A lone histidine sat among the acidic and hydrophobic side chains of a largely helical site on the HPt domain-containing protein of Fibrobacter intestinalis, the target of this antibody Fv. All structures and outcomes here were computed, with each verdict resting on a score for the predicted interface rather than on an experiment.

Target sequence: MLSLLERFLNKFAADRSIYEQLVKSLAEKDAKGALAASHSLKGMTANLSMLKLSELFARQVAFFRTDRFEEASAMMPEIDDEFHRMIVLIEE

Starting Fv: VH: EVQLVESGGGLVQPGRSLTLSCGASGFTFSNNNMHWVRQAPGKGLEWVSGISYRKGSTGYADSVKGRFIISRDNAKNSLYLHMRSLTAEDTALYYCAKDKFYFIYYGFLFAYWGQGTLVTVSS VL: QSVLTQPPSVSAAPGQKVAISCSGSTSKLRIRSISWYQQFPGTAPKLLLYDNNKRPSGIPDRFSGSKSGTSATLGITGLQTGDEAVYFCSTVDYKLKVALFGGGTKLTVL

Structure prediction before any mutation:
Amino acid sequence: MLSLLERFLNKFAADRSIYEQLVKSLAEKDAKGALAASHSLKGMTANLSMLKLSELFARQVAFFRTDRFEEASAMMPEIDDEFHRMIVLIEE
Amino acid sequence: EVQLVESGGGLVQPGRSLTLSCGASGFTFSNNNMHWVRQAPGKGLEWVSGISYRKGSTGYADSVKGRFIISRDNAKNSLYLHMRSLTAEDTALYYCAKDKFYFIYYGFLFAYWGQGTLVTVSS
Amino acid sequence: QSVLTQPPSVSAAPGQKVAISCSGSTSKLRIRSISWYQQFPGTAPKLLLYDNNKRPSGIPDRFSGSKSGTSATLGITGLQTGDEAVYFCSTVDYKLKVALFGGGTKLTVL
């Protein structure tokens, strides 16, 4: 039986996997795949109470849905910084 | 095809300095985190230093902190390791390594490696 | 100093299976990803597994990984003489921004 902590960490590990999918889709210029990954990350980070990260993905999803692929892609440095901040906080 | 070619190794006396270079091709260098990993003869792997795709973000192993400086020149697709105050414990094959992913901060997934350049520190 | 402990060696016959352990002393390993590297003599290491169990393109599925708590395992089935190598686990301290390697496990295929 998994503890509550282990269930939280498994969900966070899944977030990392979908983040990899987002990065790959952006590199391949796959707008549909990138939108799908970004939308999943928005929901999963909200479920884990990572509200700033979820808001960033919500903005990225909005760019994808209005056919603004390059603007969505340009958000990645800010998203990457916030993802790192959350990893450090979770480790403490 | 990703290629990493290290150079600048050699025999050097203790206390001296040496600069290693790594020429990169086959990927967008400026979007990638880059690393130096070393292996003393007959020993295991030791991560030495990394530099992120973002300016000013560097990391060092405790064993080299204050003596080694990692740097990059994105216009030349080149990574450098400036080594000062070398000791016998720095004798190793030095590998240049590329992270697997383009924009992922803290990847530390050494997906591509050069063949290494040997540094021997001996009197 | 490594915080990842691996057995120094393991061995088995061709066709058999082995497991190579990698254990850490910190509870933070519960959330850190483990990667695995294969190194043949005289060559650079090769990324074998990442995110505990994901295989890069070109790595056969007889290589597998798992992680439970603070312990990770590399599994190799259908051993071949060509699998004889040293295997390193690795992890990251995200706060300190450093990578760590285990001491390595030499696999001998008899």

Antibody residues carry H: or L: for the heavy or light chain and are numbered sequentially along each, while unprefixed residues belong to the target. Each variant was built on and compared with the template, the best design up to that point.

The first variant changed L:serine 33 to proline, removing a CDR-L1 hydrogen bond to Arg16. It ranked higher and became the template. Proline only grazed Arg16, while H:Tyr53 exchanged its hydrogen bond to Asp80 for packing on Pro77, and L:Lys97 settled against His84. Proline restricts the backbone and may have steadied the loop.

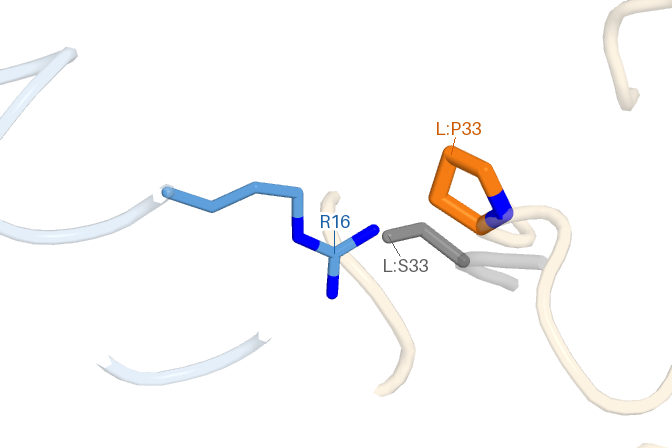
L:serine 33 to proline beside Arg16, with the old side chain in gray, the new one in orange and the target in blue. Only one of the repeated predictions is pictured each time, with dashes for its possible hydrogen bonds; the text follows the consensus of the predictions, so the two can differ.

The second combined H:arginine 54 to histidine, H:tyrosine 105 to serine and L:lysine 97 to arginine. The arginine had lain against Pro77 and paired with Asp81, the tyrosine had by now only brushed Asp80, and the lysine had rested on His84. Superior by the score, the trio was carried forward. H:His54 kept the Pro77 contact and hydrogen-bonded to Asp81, H:Ser105 bonded to Asp80 through both backbone and side chain, and L:Arg97 bonded to His84. H:Tyr53 also regained its bond to Asp80, and H:Lys55 formed a salt bridge with Asp81. Compact hydrogen-bond donors probably suited the two aspartates, though no single replacement could be credited.

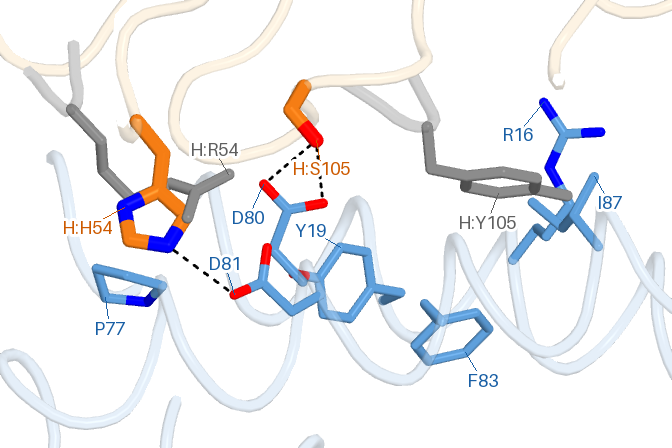
H:arginine 54 to histidine and H:tyrosine 105 to serine, with Pro77, Asp80 and Asp81 among the target residues drawn.

Next came H:glycine 107 to serine, L:isoleucine 31 to valine and L:tyrosine 94 to histidine. The glycine had no lasting contact, and the isoleucine touched Leu9, Ile90 and Glu91. The tyrosine bonded to Arg16, made a backbone hydrogen bond with His84 and lay against Ile87 and Glu91. Expected to enhance affinity, this set entered the template. H:Ser107 stayed clear of the target, and L:Val31 let go of Ile90. L:His94 kept the backbone bond and packing but traded Arg16 for a hydrogen bond to Glu91, which lost its salt bridge with L:Arg32. L:Tyr50 newly engaged Glu20. The new bonds to the two glutamates may have outweighed the losses.

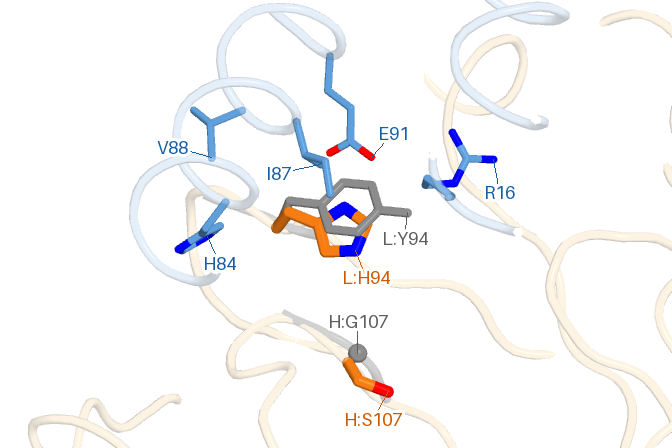
L:tyrosine 94 to histidine and H:glycine 107 to serine, shown with Arg16, His84, Ile87 and Glu91.

Changing H:lysine 55 to arginine altered the salt-bridge partner of Asp81. The variant ranked about level, so the lysine stayed. Arginine made the same bridge, suggesting that either positive side chain would serve.

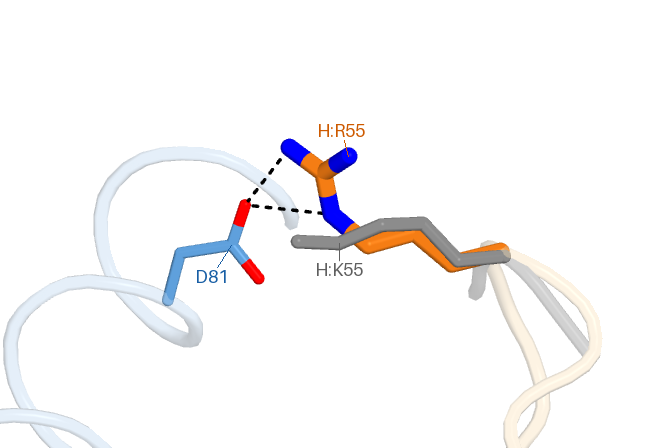
H:lysine 55 to arginine next to Asp81.

In CDR-H3, H:phenylalanine 101 to leucine was paired with H:tyrosine 102 to asparagine. These rings had rested on Glu20 and Ala27, respectively. The pair ranked lower and was dropped. Leucine still met Glu20, but asparagine scarcely reached Val23 and Ala27, and L:Lys54 lost its hydrogen bond to Ser17. The smaller side chains probably covered this helix less well.

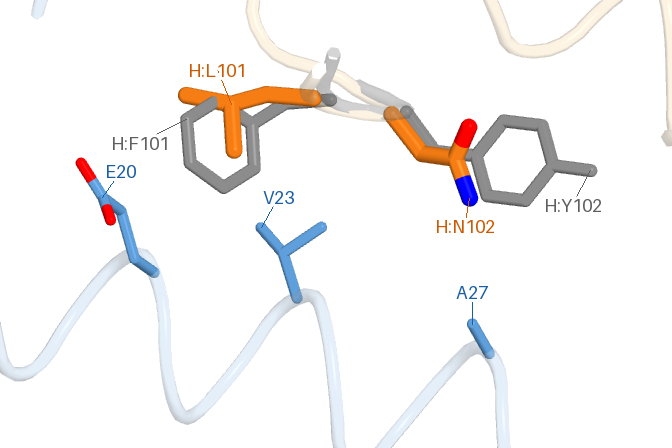
H:phenylalanine 101 to leucine and H:tyrosine 102 to asparagine, with Glu20, Val23 and Ala27.

The sixth variant made H:tyrosine 53 to glycine and the reversion L:arginine 97 to lysine. The tyrosine had both bonded to and lain against Asp80, whereas the arginine only skimmed His84 in this template. The result was far inferior by the score. Glycine held no contact, lysine skimmed His84 as before, H:His54 lost its bond to Asp81, and L:Tyr50 left Glu20. Removing the ring was the likelier cause, although it was not tested alone.

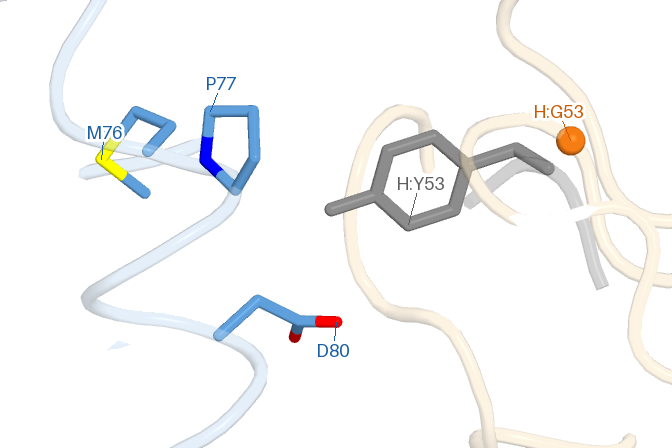
H:tyrosine 53 to glycine near Met76, Pro77 and Asp80.

H:phenylalanine 101 to glutamate and H:isoleucine 104 to lysine then replaced the residues covering Glu20 and the Tyr19–Val23 patch. This variant ranked much worse. H:Glu101 put a negative charge beside Glu20, and H:Lys104 kept Tyr19 but lost Val23. Charge repulsion and the loss of hydrophobic cover could both have contributed.

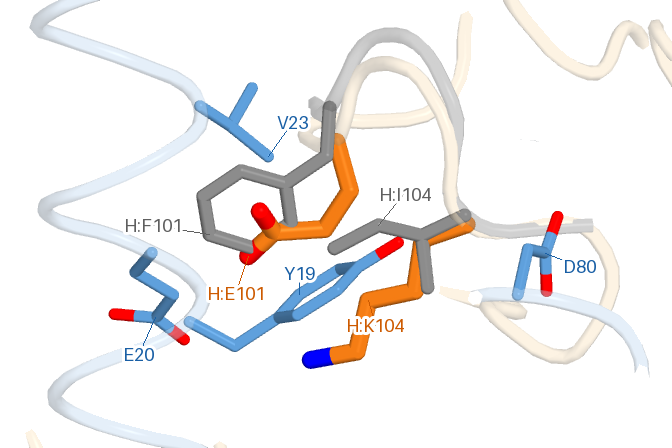
H:phenylalanine 101 to glutamate and H:isoleucine 104 to lysine, with Tyr19, Glu20, Val23 and Asp80.

Another pairing joined H:isoleucine 104 to tryptophan, again over Tyr19 and Val23, with H:tyrosine 106 to glycine, removing a ring set against Phe83, His84 and Ile87. Predicted affinity was essentially unchanged, and the template stood. Tryptophan spanned Tyr19, Glu20 and Val23, while glycine made only glancing contact with Asp80 and His84. H:Phe101 reached Val23, H:Phe103 reached Leu26, and L:His94 leaned on His84. The added packing may have offset the missing tyrosine, so neither replacement was shown to be neutral by itself.

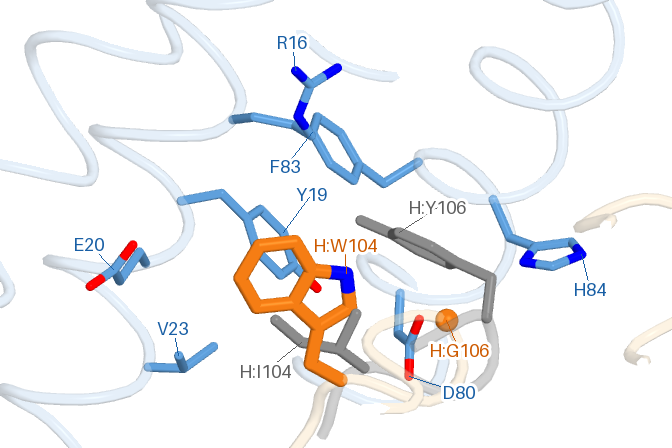
H:isoleucine 104 to tryptophan and H:tyrosine 106 to glycine, with Tyr19, Glu20, Val23, Phe83 and His84.

The ninth variant, H:asparagine 33 to serine with L:aspartate 93 to asparagine, involved two residues without a steady hold on the target. It ranked better and took over as the template. Neither new residue made a lasting contact either, but H:Tyr53 packed against Pro77, H:His54 bonded to that proline's backbone, and H:Phe103 met Leu26. The effect was presumably indirect. Removing a negative charge may have helped, since L:Asp93 had lain near Glu91 in the starting design.

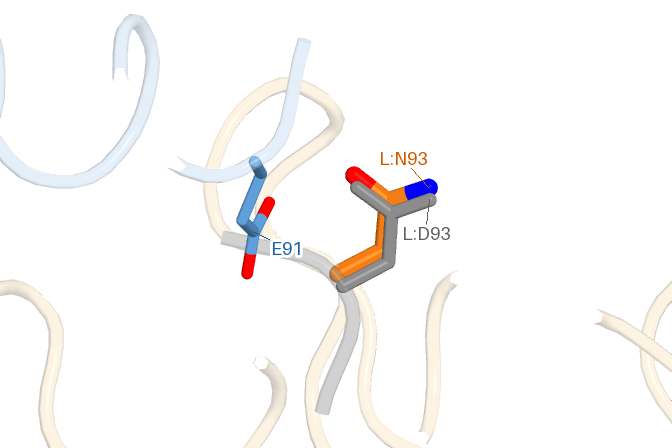
L:aspartate 93 to asparagine, shown with Glu91.

L:asparagine 93 to threonine revisited one of those noncontacting positions. This single replacement was expected to reduce affinity sharply and was discarded. Threonine also stayed off the target, but its neighbor L:His94 lost its bonds to His84 and Glu91 and its packing on Ile87. Instead, L:Lys95 and L:Leu96 met His84, and the leucine also touched Ile87. Branching close to the backbone, which aspartate and asparagine lack, may have shifted CDR-L3.

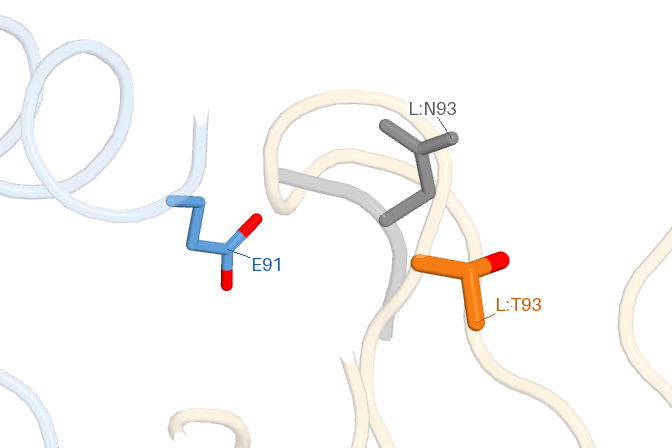
L:asparagine 93 to threonine, shown with Glu91.

A further variant combined H:lysine 55 to isoleucine, H:isoleucine 104 to threonine and L:lysine 54 to glutamate. The heavy-chain lysine had paired with Asp81, the isoleucine had covered Tyr19 and Val23, and the light-chain lysine had bonded to Ser17 and paired with Glu20. It ranked far below the template. H:Ile55 merely brushed Asp81, H:Thr104 left its patch and grazed Asp80, and L:Glu54 had no stable partner. Losing salt bridges and hydrophobic packing together plausibly explained the fall, but their shares could not be separated.

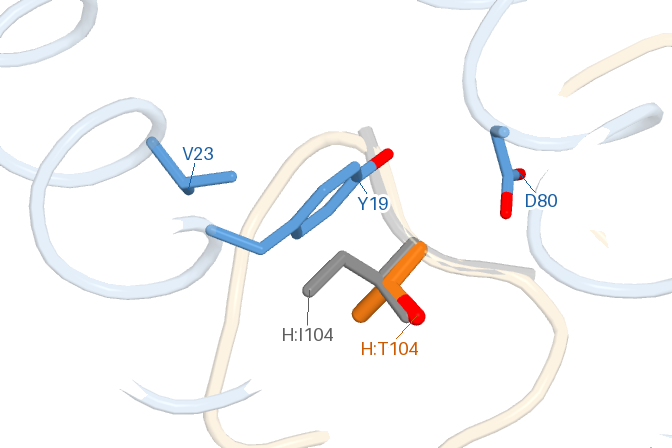
H:isoleucine 104 to threonine, with Tyr19, Val23 and Asp80.

H:phenylalanine 101 to arginine was tried alone, replacing a ring that now lay across both Glu20 and Val23. By the score it was markedly inferior. Arginine formed a salt bridge with Glu20 but gave up Val23, while L:Tyr50 lost Glu20 and H:Tyr53 lost its bond to Asp80. Complementary charge apparently could not make up for the ring's packing and the disturbed contacts.

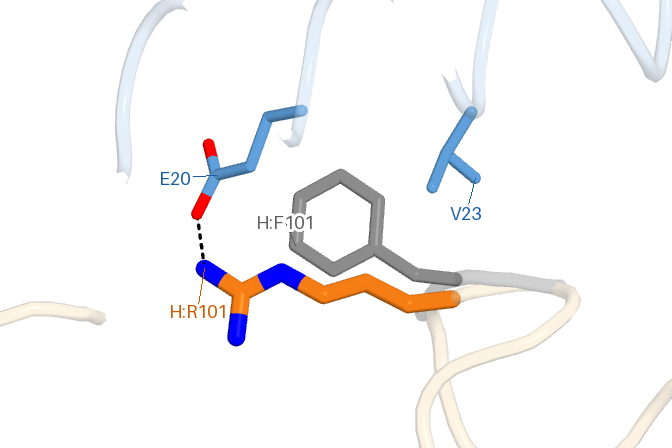
H:phenylalanine 101 to arginine beside Glu20 and Val23.

H:phenylalanine 101 to tyrosine added only a hydroxyl to the same ring over Glu20 and Val23. The variant ranked lower. Tyrosine bonded to Glu20 and lay against it, but Val23 was again released, L:Tyr50 again left Glu20, and H:His54 lost its bond to Pro77. As with arginine, a polar group here seemed to compete with L:Tyr50 for the glutamate.

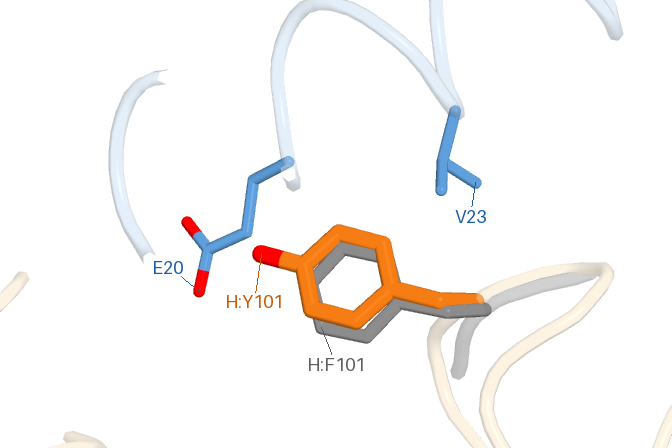
H:phenylalanine 101 to tyrosine beside Glu20 and Val23.

L:arginine 32 to serine shortened a side chain that by this stage hardly reached Glu91. The ranking scarcely moved, and the arginine was retained. Serine's contact was equally faint, suggesting that the position contributed little in this template.

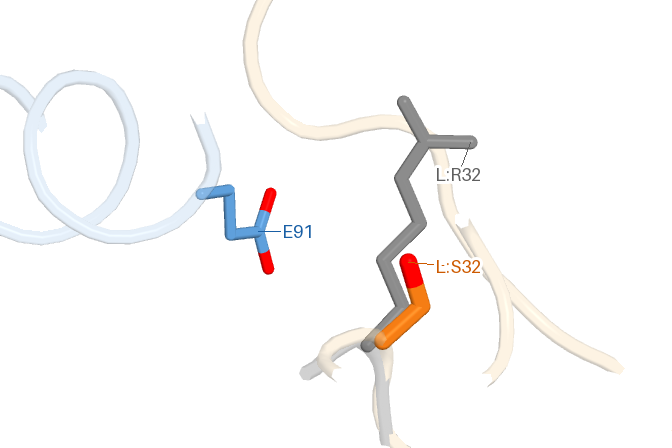
L:arginine 32 to serine near Glu91.

H:tyrosine 53 to methionine, H:phenylalanine 101 to asparagine and H:serine 105 to glycine were made together. The tyrosine had lain on Pro77 and Asp80, both it and the serine had bonded to Asp80, and the phenylalanine had covered Glu20 and Val23. The combination ranked far worse. The model could not place the antibody reliably, so no new contacts could be read. Weakening the hold on two helices at once was a plausible cause.

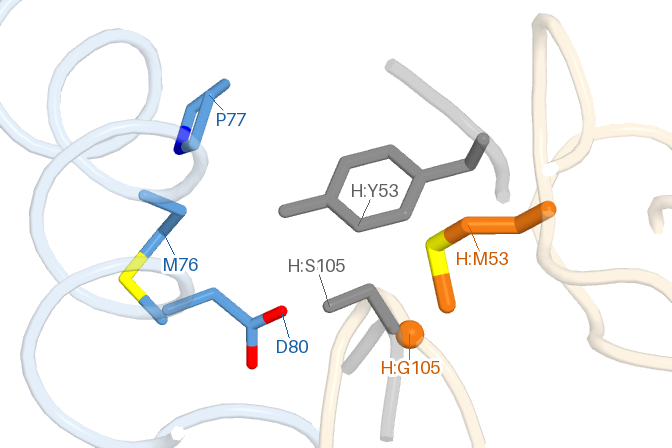
H:tyrosine 53 to methionine and H:serine 105 to glycine, with Met76, Pro77 and Asp80.

The sixteenth variant made H:serine 105 to glutamate, L:tyrosine 50 to phenylalanine and L:histidine 94 to arginine. The serine had bonded to Asp80, the framework tyrosine to Glu20, and the histidine to His84 and Glu91 while resting on Ile87. These replacements were expected to reduce affinity greatly and were not kept. H:Glu105 retained the backbone bond and engaged His84, but brought its charge close to Asp80 and Asp81. L:Phe50, lacking the hydroxyl, nearly lost touch with Glu20. L:Arg94 paired with Glu91 but left Ile87 and approached Arg16. Repulsion at both ends and the lost contacts probably outweighed the gains.

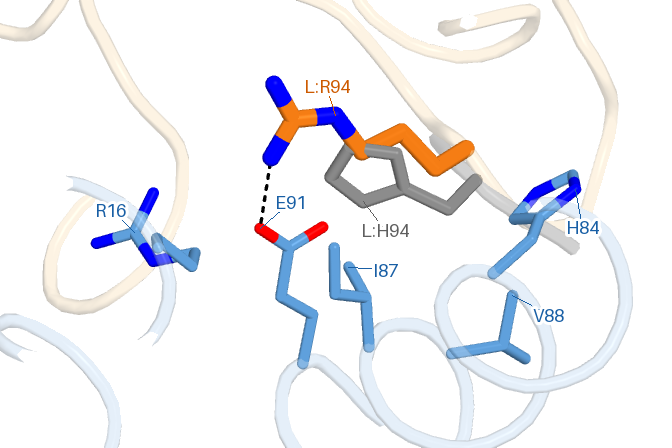
L:histidine 94 to arginine, with Arg16, His84, Ile87 and Glu91.

The best design overall was the ninth variant, which also carried the replacements of the first three. It ranked far higher than the starting Fv, and its interface was predicted with confidence.

Final Fv: VH: EVQLVESGGGLVQPGRSLTLSCGASGFTFSNNSMHWVRQAPGKGLEWVSGISYHKGSTGYADSVKGRFIISRDNAKNSLYLHMRSLTAEDTALYYCAKDKFYFISYSFLFAYWGQGTLVTVSS VL: QSVLTQPPSVSAAPGQKVAISCSGSTSKLRVRPISWYQQFPGTAPKLLLYDNNKRPSGIPDRFSGSKSGTSATLGITGLQTGDEAVYFCSTVNHKLRVALFGGGTKLTVL

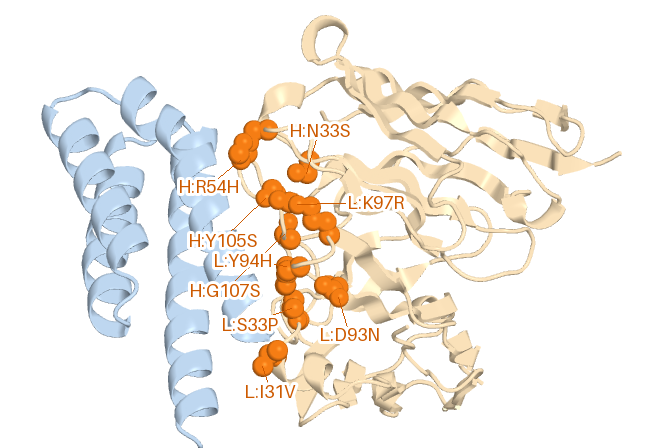
The whole final complex, with the target in pale blue, the binder in pale orange and side chains that differ from the start as orange spheres.

For this target, the predictions favored hydrogen-bond donors and positive charge around Asp80 and Asp81: tyrosine at H:53, histidine at H:54, lysine or arginine at H:55 and serine at H:105. Over Tyr19, Val23, Leu26 and Ala27 they favored large hydrophobic or aromatic side chains from H:101 to H:104, with the clearest evidence for phenylalanine at H:101. Glu20 was served by the L:Tyr50 hydroxyl and the L:Lys54 charge. The stretch from His84 to Glu91 was held by H:Tyr106 and L:His94, with asparagine preferred to threonine at L:93 and proline to serine at L:33. The predictions argued against acidic residues near Glu20 or the aspartates, positive charge crowding Arg16, and trading hydrophobic cover of Val23 for a new polar contact.